User: The target is a YhcH/YjgK/YiaL family protein from Pseudobutyrivibrio: MKTINDIDARIERVSKMLLAGEYEDVPSGILADGTPYRISEYETKDAKDCIIESHRNHIDVQFVISGSEWINLYAGSGLTSVGEYNAEADAEFWQDGIIESRTIMRPGSIMVIKENVPHMGCVQIDGPEKVKKLVCKIEA

The starting nanobody, numbered sequentially, is: EVQLVESGGGQVETGGSLRLSCQASGSNFDDYYMAWFRQRPGKEREFVATIGPGGGTATYGSSVKGRFTISRDNAKSTVYLQMNSLKPEDTAVYYCYAWEDPPSSWGQGTQVTVSS

Modelled complex:
């Protein structure tokens, strides 16, 4: 079991590497400390075409390389589950959430999304926009 | 970004069967969590079924469990939904969904109409 201090230190280390550009521009890679990452390119869409999701066993460190999107974070209550938890993907889906906060992610923005925090990304700001984003998954 | 195209929708009588297909392109299909959702007129999109990246554990919405079966063929980059014992309540637009955190991707949908 990892301690909270070890996890926070890893999040800080990963964030510094991302801000310094210490990654390769490839669809999947590994940071210098062994942390795996993925880079995705996509277009933002209307919020009604996005989905609320959460992860039980990992923490996201999300880093926007180019483009901009909203990311909505939801309260842990008031959600209606959609289906069952999928252990292979470490994912579950939700409806009817209450937005607790929302943030525009711009190039250079980093967001840490802790385990079990419901969130929705890929939300357009002023219509469809191409976004390039790197995500690290840190075991909680 | 993965692109998804559904097919196999149509009109069928109550008690009938239909098989939907979802073809994926432009991505590493084997790594995706795949799902089917549906949207009845005037209602929100609702969960139908999921299947894990390696063709692992499938899960189902309570209203379709025992009647619908999700499967995938990774060699063909295709996900299927076998729908048996169809009811008028199953009438909806059915959407294929691929999750790649992030982003997620939706197909454009295929209409299923079950007549009484």
């Amino acid at each position: 079991m990892k301690t909270i201090n070890d996890i926070d230190a890893r999040i800080e280390r990963v964030s510094k590497m991302l801000l310094a550009g210490e990654y390769e521009d490839v669809p999947s890679g590994i940071l210098a400390d062994g942390t795996p990452y993925r880079i995705s390119e996509y277009e933002t869409k209307d919020a009604k075409d996005c989905i609320i999701e959460s992860h039980r066993n990992h923490i996201d460190v999300q880093f926007v390389i180019s483009g901009s999107e909203w990311i909505n974070l939801y309260a842990g209550s008031g959600l209606t589950s959609v289906g069952e938890y999928n252990a292979e993907a470490d994912a579950e889906f939700w409806q009817d959430g209450i937005i607790e906060s929302r943030t525009i992610m711009r190039p250079g923005s980093i967001m840490v999304i802790k385990e079990n925090v419901p969130h929705m990304g890929c939300v357009q700001i002023d219509g469809p926009e191409k976004v390039k984003k790197l995500v690290c998954k840190i075991e909680a | 970004e993965v692109q998804l195209v559904e097919s196999g929708g149509g009109q069928v009588e109550t008690g009938g069967s239909l098989r939907l297909s979802c073809q994926a392109s432009g991505s590493n299909f084997d790594d995706y969590y795949m799902a089917w959702f549906r949207q009845r007129p005037g209602k929100e999109r609702e969960f139908v079924a999921t299947i894990g990246p390696g063709g692992g554990t499938a899960t189902y919405g309570s209203s379709v469990k025992g009647r619908f079966t999700i499967s995938r063929d990774n060699a063909k980059s295709t996900v299927y939904l076998q729908m048996n014992s169809l009811k008028p309540e199953d009438t909806a637009v059915y959407y294929c969904y691929a999750w790649e955190d992030p982003p997620s991707s939706w197909g454009q949908g295929t209409q299923v109409t079950v007549s009484s």

Model: Every structure and effect described here is computed rather than measured.

User: I'm tempted to drop Y33R/G56N/W99I/E100W. Would I miss a better binder?

Model: Binder Tyr33 packs against target Asn86 and Ala89, while Trp99 hydrogen-bonds to target Glu53 and covers Ala89, Ala91 and Phe93. Gly56 and Glu100 make little contact. Drop it; predicted binding declines sharply. No reliable pose emerges, and losing two interface aromatics may be why.

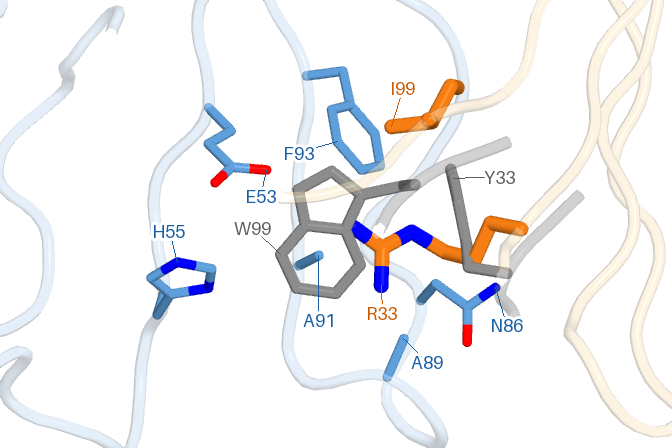
Y33R and W99I near target Glu53, Ala89 and Phe93, with old side chains gray, new ones orange and target residues blue. Throughout, dashed lines are the polar contacts of just the one model drawn; the discussion ignores those that don't recur across predictions.

User: Does Y33S/G52S hurt binding?

Model: Besides Tyr33, this replaces CDR2's Gly52, which grazes target Glu88. Yes, it is predicted to hurt, leaving the pose uncertain. Serine may be too small to replace the ring's packing.

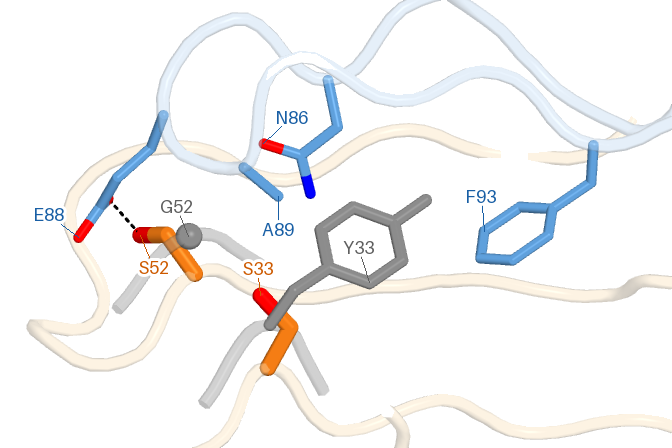
Y33S and G52S near target Asn86, Glu88 and Ala89.

User: Is Y33K/G52D better than the incumbent?

Model: These same positions face target Asn86, Glu88 and Ala89. No, it is a poorer predicted binder, with no dependable pose. Aspartate might repel Glu88, and lysine may suit the alanine surface badly.

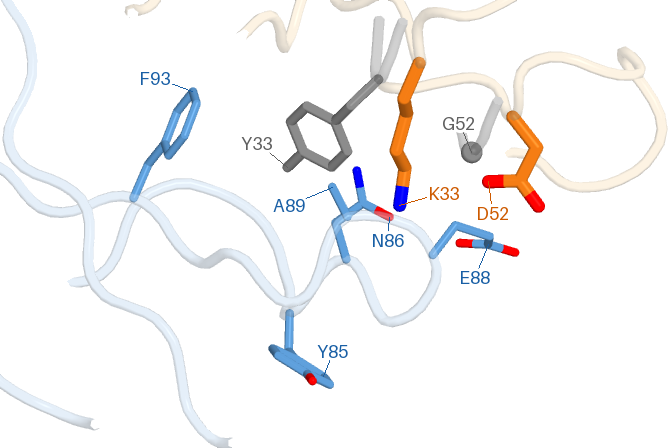
Y33K and G52D beside target Asn86, Glu88 and Ala89.

User: Does T57N/W99R strengthen binding?

Model: Binder Thr57 brushes target Asn86 and Glu88; Trp99 lies on Glu53 and the Phe93 patch. No, predicted binding weakens, and the pose is unresolved. Arginine may fit that largely nonpolar patch poorly.

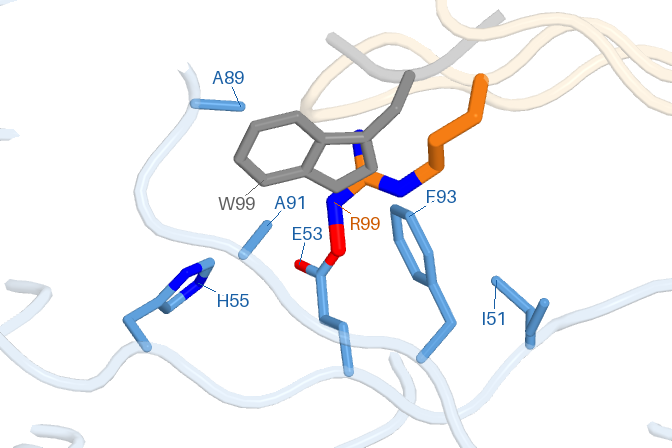
W99R near target Glu53, Ala91 and Phe93.

User: Does D31Y/Y33D/Y97Q/W99Y bind more tightly or more loosely?

Model: Binder Asp31 skims target Arg38, Tyr97 rests on target Ile51, and Tyr33 and Trp99 share Ala89. More loosely, the prediction says, without a trustworthy pose. Changing three packing aromatics together obscures the cause.

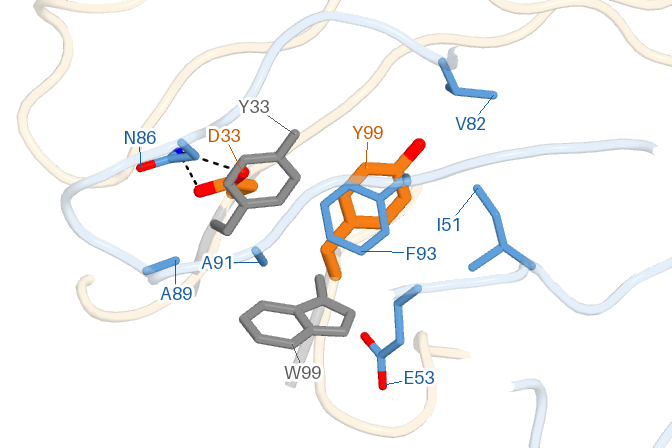
W99Y and Y33D near target Glu53, Ala89 and Phe93.

User: Comment on whether E100L/S104Q favours binding.

Model: In CDR3, Glu100 hardly reaches target Arg38 and Ser40, while Ser104's backbone bonds to target Lys45. It favours predicted binding and becomes the incumbent. Leu100 packs on Arg38. Gln104 keeps the Lys45 bond, packs on target Cys50 and Cys122, and hydrogen-bonds to Ile51's backbone. Both seem to fill unused space.

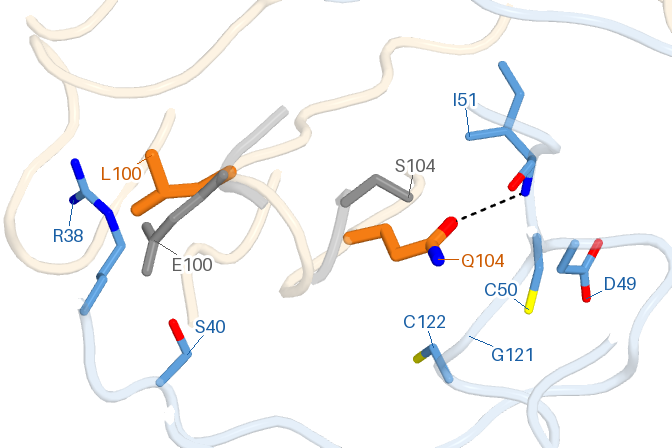
S104Q and E100L near target Arg38, Cys50, Ile51 and Cys122.

User: Would skipping Y33K/P103Y lose a better binder?

Model: Binder Tyr33 now also bonds to target Ala89's backbone, and Pro103 sits on target Tyr42. No; predicted binding falls steeply and no credible pose remains. Lysine cannot mimic the ring, and removing proline may loosen CDR3.

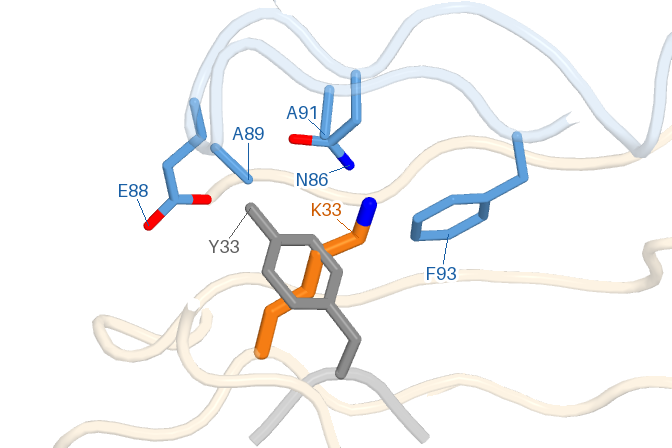
Y33K near target Asn86, Ala89 and Phe93.

User: Does Y33Q/T57N hurt?

Model: Binder Tyr33 holds target Asn86 and Ala89, with Thr57 at the margin. No, predicted binding is essentially unchanged, so the incumbent stays. Gln33 packs on target Asn86 and Phe93, and Asn57 on Asn86. Position 33 evidently need not be aromatic, and Arg99 now looks the likelier problem in T57N/W99R.

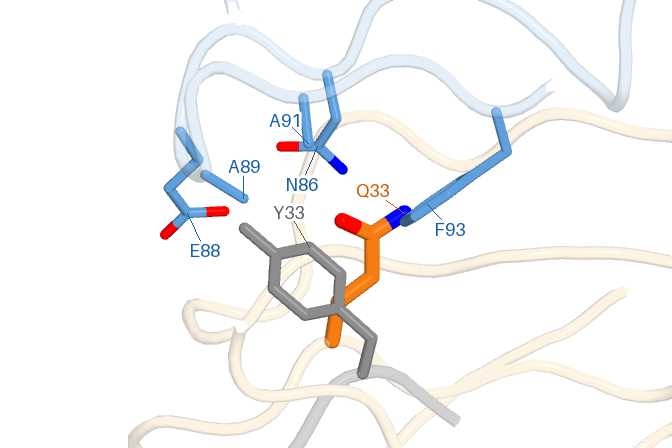
Y33Q near target Asn86, Ala89 and Phe93.

User: Is T57R/D101H the better binder?

Model: Binder Thr57 makes little contact; Asp101 salt-bridges target Lys137 but lies near the acidic Glu53 and Asp60. No, it is predicted to be poorer. Arg57 pairs with target Glu84, and His101 bonds to Glu53 and touches Phe93. However, the Lys137 bridge and packing on target Ala89, Arg38 and Lys133 disappear, perhaps outweighing those gains.

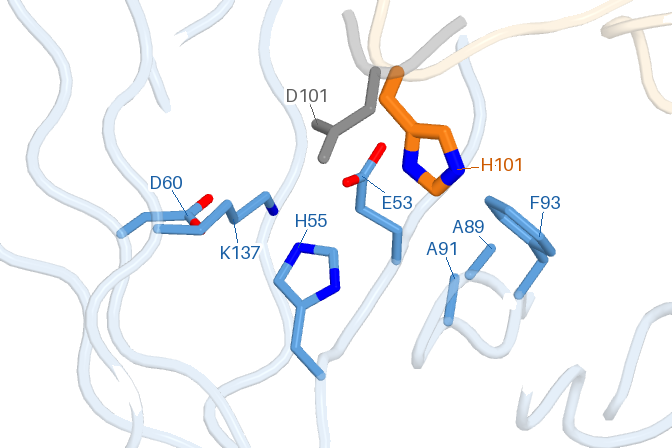
D101H near target Glu53, Asp60, Phe93 and Lys137.

User: Does G54K/W99S strengthen binding?

Model: Binder Gly54 has no stable contact, while Trp99 engages target Glu53, Ala91 and Phe93. Yes, predicted binding strengthens, making this the incumbent. Lys54's backbone bonds to target Glu88. Ser99 only grazes Glu53, but binder Tyr33 takes over contacts with Glu53 and Ala91. A small residue at 99 may let its neighbours settle closer.

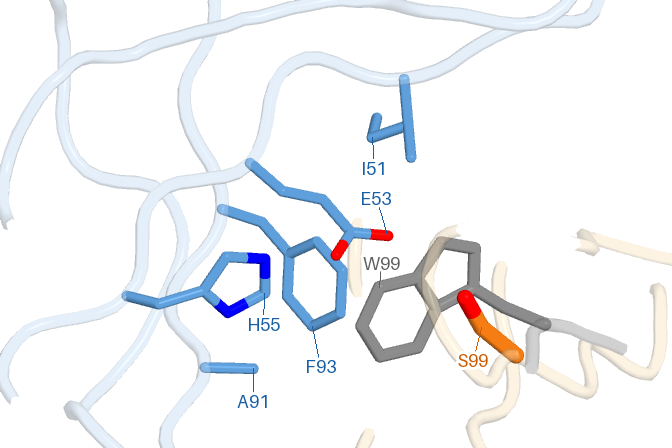
W99S near target Glu53, Ala91 and Phe93.

User: Is N28T/K54G/G56S/Q104S tighter or looser?

Model: Binder Asn28 brushes target Arg38, the Lys54 and Gly56 backbones bond to Glu88, and Gln104 now only skims Lys45, Glu53 and Cys122. Looser, as modelled. Thr28 makes no lasting contact, Gly54 and Ser56 bond to Glu88, and Ser104 to Lys45. Binder Tyr33's packing and Tyr97's bond with target Glu53 vanish, which may explain the decline.

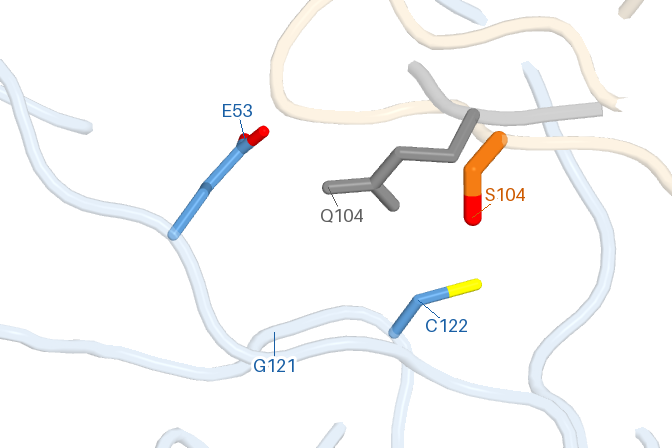
Q104S near target Glu53, Gly121 and Cys122.

User: Does P53W/Y97N/L100R/D101A favour or disfavour binding?

Model: Binder Pro53 packs on target Glu88, Tyr97 on Ile51 and Phe93, and Leu100 on Arg38; Asp101 bonds to His55 and His119. It strongly disfavours predicted binding, with no convincing pose. Several anchors go at once, and Arg100 might repel target Arg38.

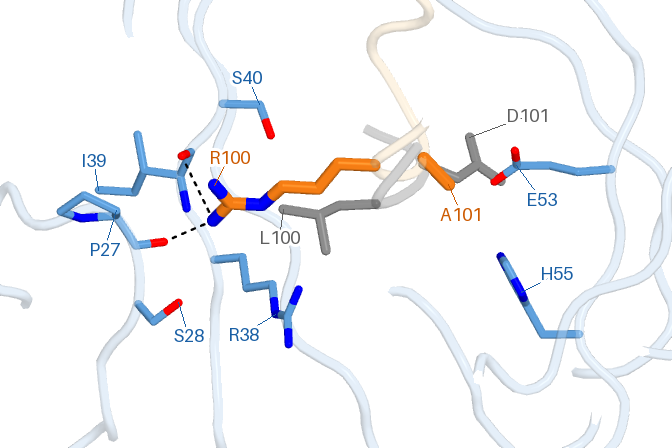
D101A and L100R near target Arg38, Glu53 and His55.

User: Can I drop P53V/S99M without missing an improvement?

Model: Binder Pro53 leans on target Glu88, and Ser99 lightly contacts Glu53. Yes, drop it; predicted binding is far weaker. Val53 loses contact, and Met99 packs on target Phe93 while binder Tyr33 leaves Glu53 and Phe37 leaves Phe93. Methionine may crowd its neighbours, and proline may be needed to shape CDR2.

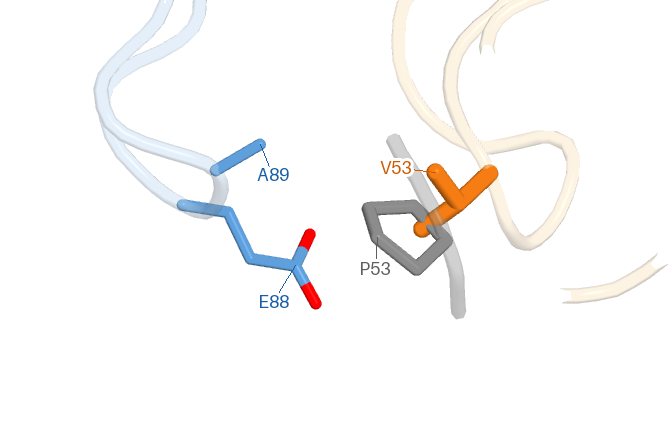
P53V near target Glu88 and Ala89.

User: Does K54G/Q104S hurt binding?

Model: Binder Lys54 bonds to target Glu88 through its backbone; Gln104 skims Lys45, Glu53 and Cys122. Yes, it hurts in the prediction. Gly54 keeps the bond and Ser104 bonds to Lys45, but the same Glu53 contacts go, along with binder Asp31's bridge to target Arg38. These two reversions suffice for a decline, suggesting that Lys54, Gln104 or both help indirectly.

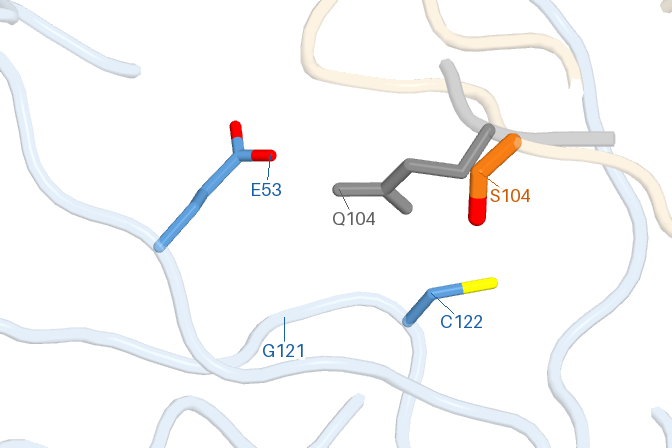
Q104S beside target Glu53, Gly121 and Cys122.

User: Is D30S/Y33L/G56S/Y97F better than the incumbent?

Model: Binder Asp30 has no regular partner, and Gly56's backbone bonds to target Glu88. Tyr33 packs on Ala89 and Ala91, Tyr97 on Ile51 and Phe93, and both bond to Glu53. Yes, it is a far better predicted binder and the new incumbent. Leu33 packs on target Asn86, Ala89 and Phe93, and Phe97 keeps the ring's packing. Ser56 adds a bond to Glu88, Ser99 now bonds to Glu53, and Ser30 stays free. Nonpolar side chains plausibly suit the Phe93 patch, though no substitution is isolated.

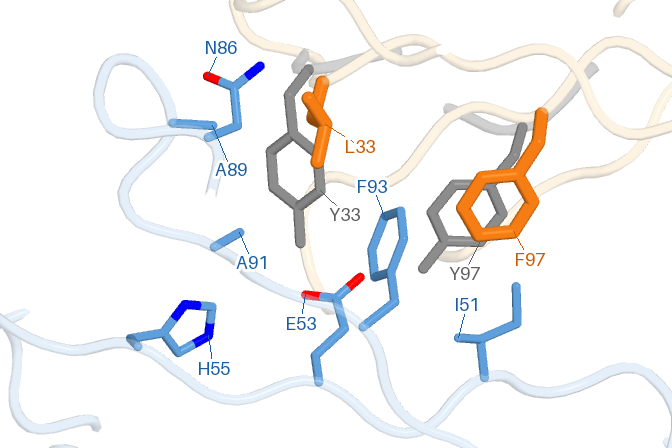
Y33L and Y97F near target Ile51, Glu53, Ala89 and Phe93.

User: Does L33R/P53S strengthen binding?

Model: Binder Leu33 covers target Asn86, Ala89 and Phe93; Pro53 packs on Glu88 and Ala89. No, predicted binding is much weaker. Arg33 salt-bridges target Glu53 and still packs on Phe93, but approaches the positive Lys137, while Ser53 scarcely reaches Glu88. Repulsion and lost proline packing could both contribute.

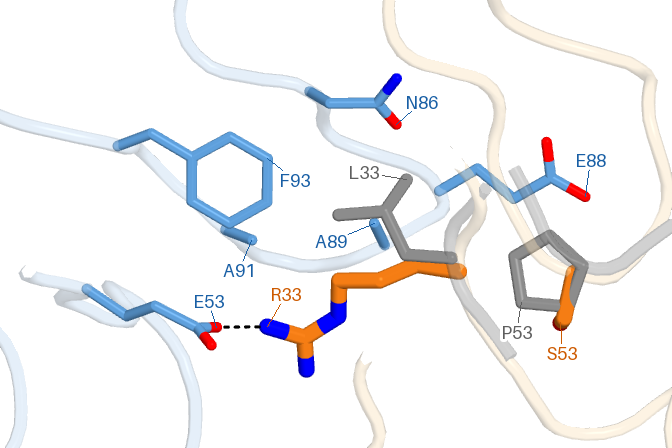
L33R and P53S near target Glu53, Glu88, Ala89 and Phe93.

User: Which design is best overall, and what does this target want?

Model: The best carries D30S/Y33L/G54K/G56S/Y97F/W99S/E100L/S104Q and is predicted to bind far better than the start: EVQLVESGGGQVETGGSLRLSCQASGSNFSDYLMAWFRQRPGKEREFVATIGPKGSTATYGSSVKGRFTISRDNAKSTVYLQMNSLKPEDTAVYYCFASLDPPQSWGQGTQVTVSS

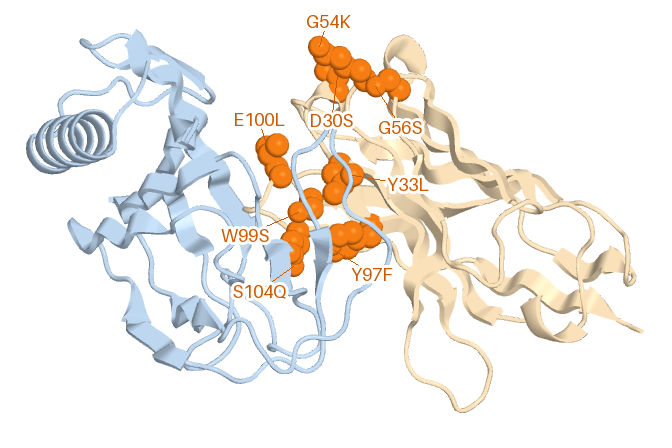
The final complex, with the target pale blue, the binder pale orange and side chains that differ from the start as orange spheres.

The predictions favour nonpolar packing around target Ile51, Val82, Ala89 and Phe93, supplied by binder Leu33, Phe37, Phe47 and Phe97. Beside these, a small polar Ser99 bonds to target Glu53. In CDR2, they favour keeping Pro53, with the backbone of residues 54 to 57 and Ser56's hydroxyl gripping target Glu88.

In CDR3, they favour Leu100 against target Arg38, Asp101 bonding to His55 and His119, Pro102 and Pro103 on Tyr42, and Gln104 reaching Ile51 and Glu53.

The predictions argue against charge at binder position 33, replacing Pro53 or Asp101, small or polar replacements for the ring at 97, and exchanging Ser99 for something larger. A new salt bridge does not guarantee improvement. Every design combines substitutions, so these individual preferences remain inferences.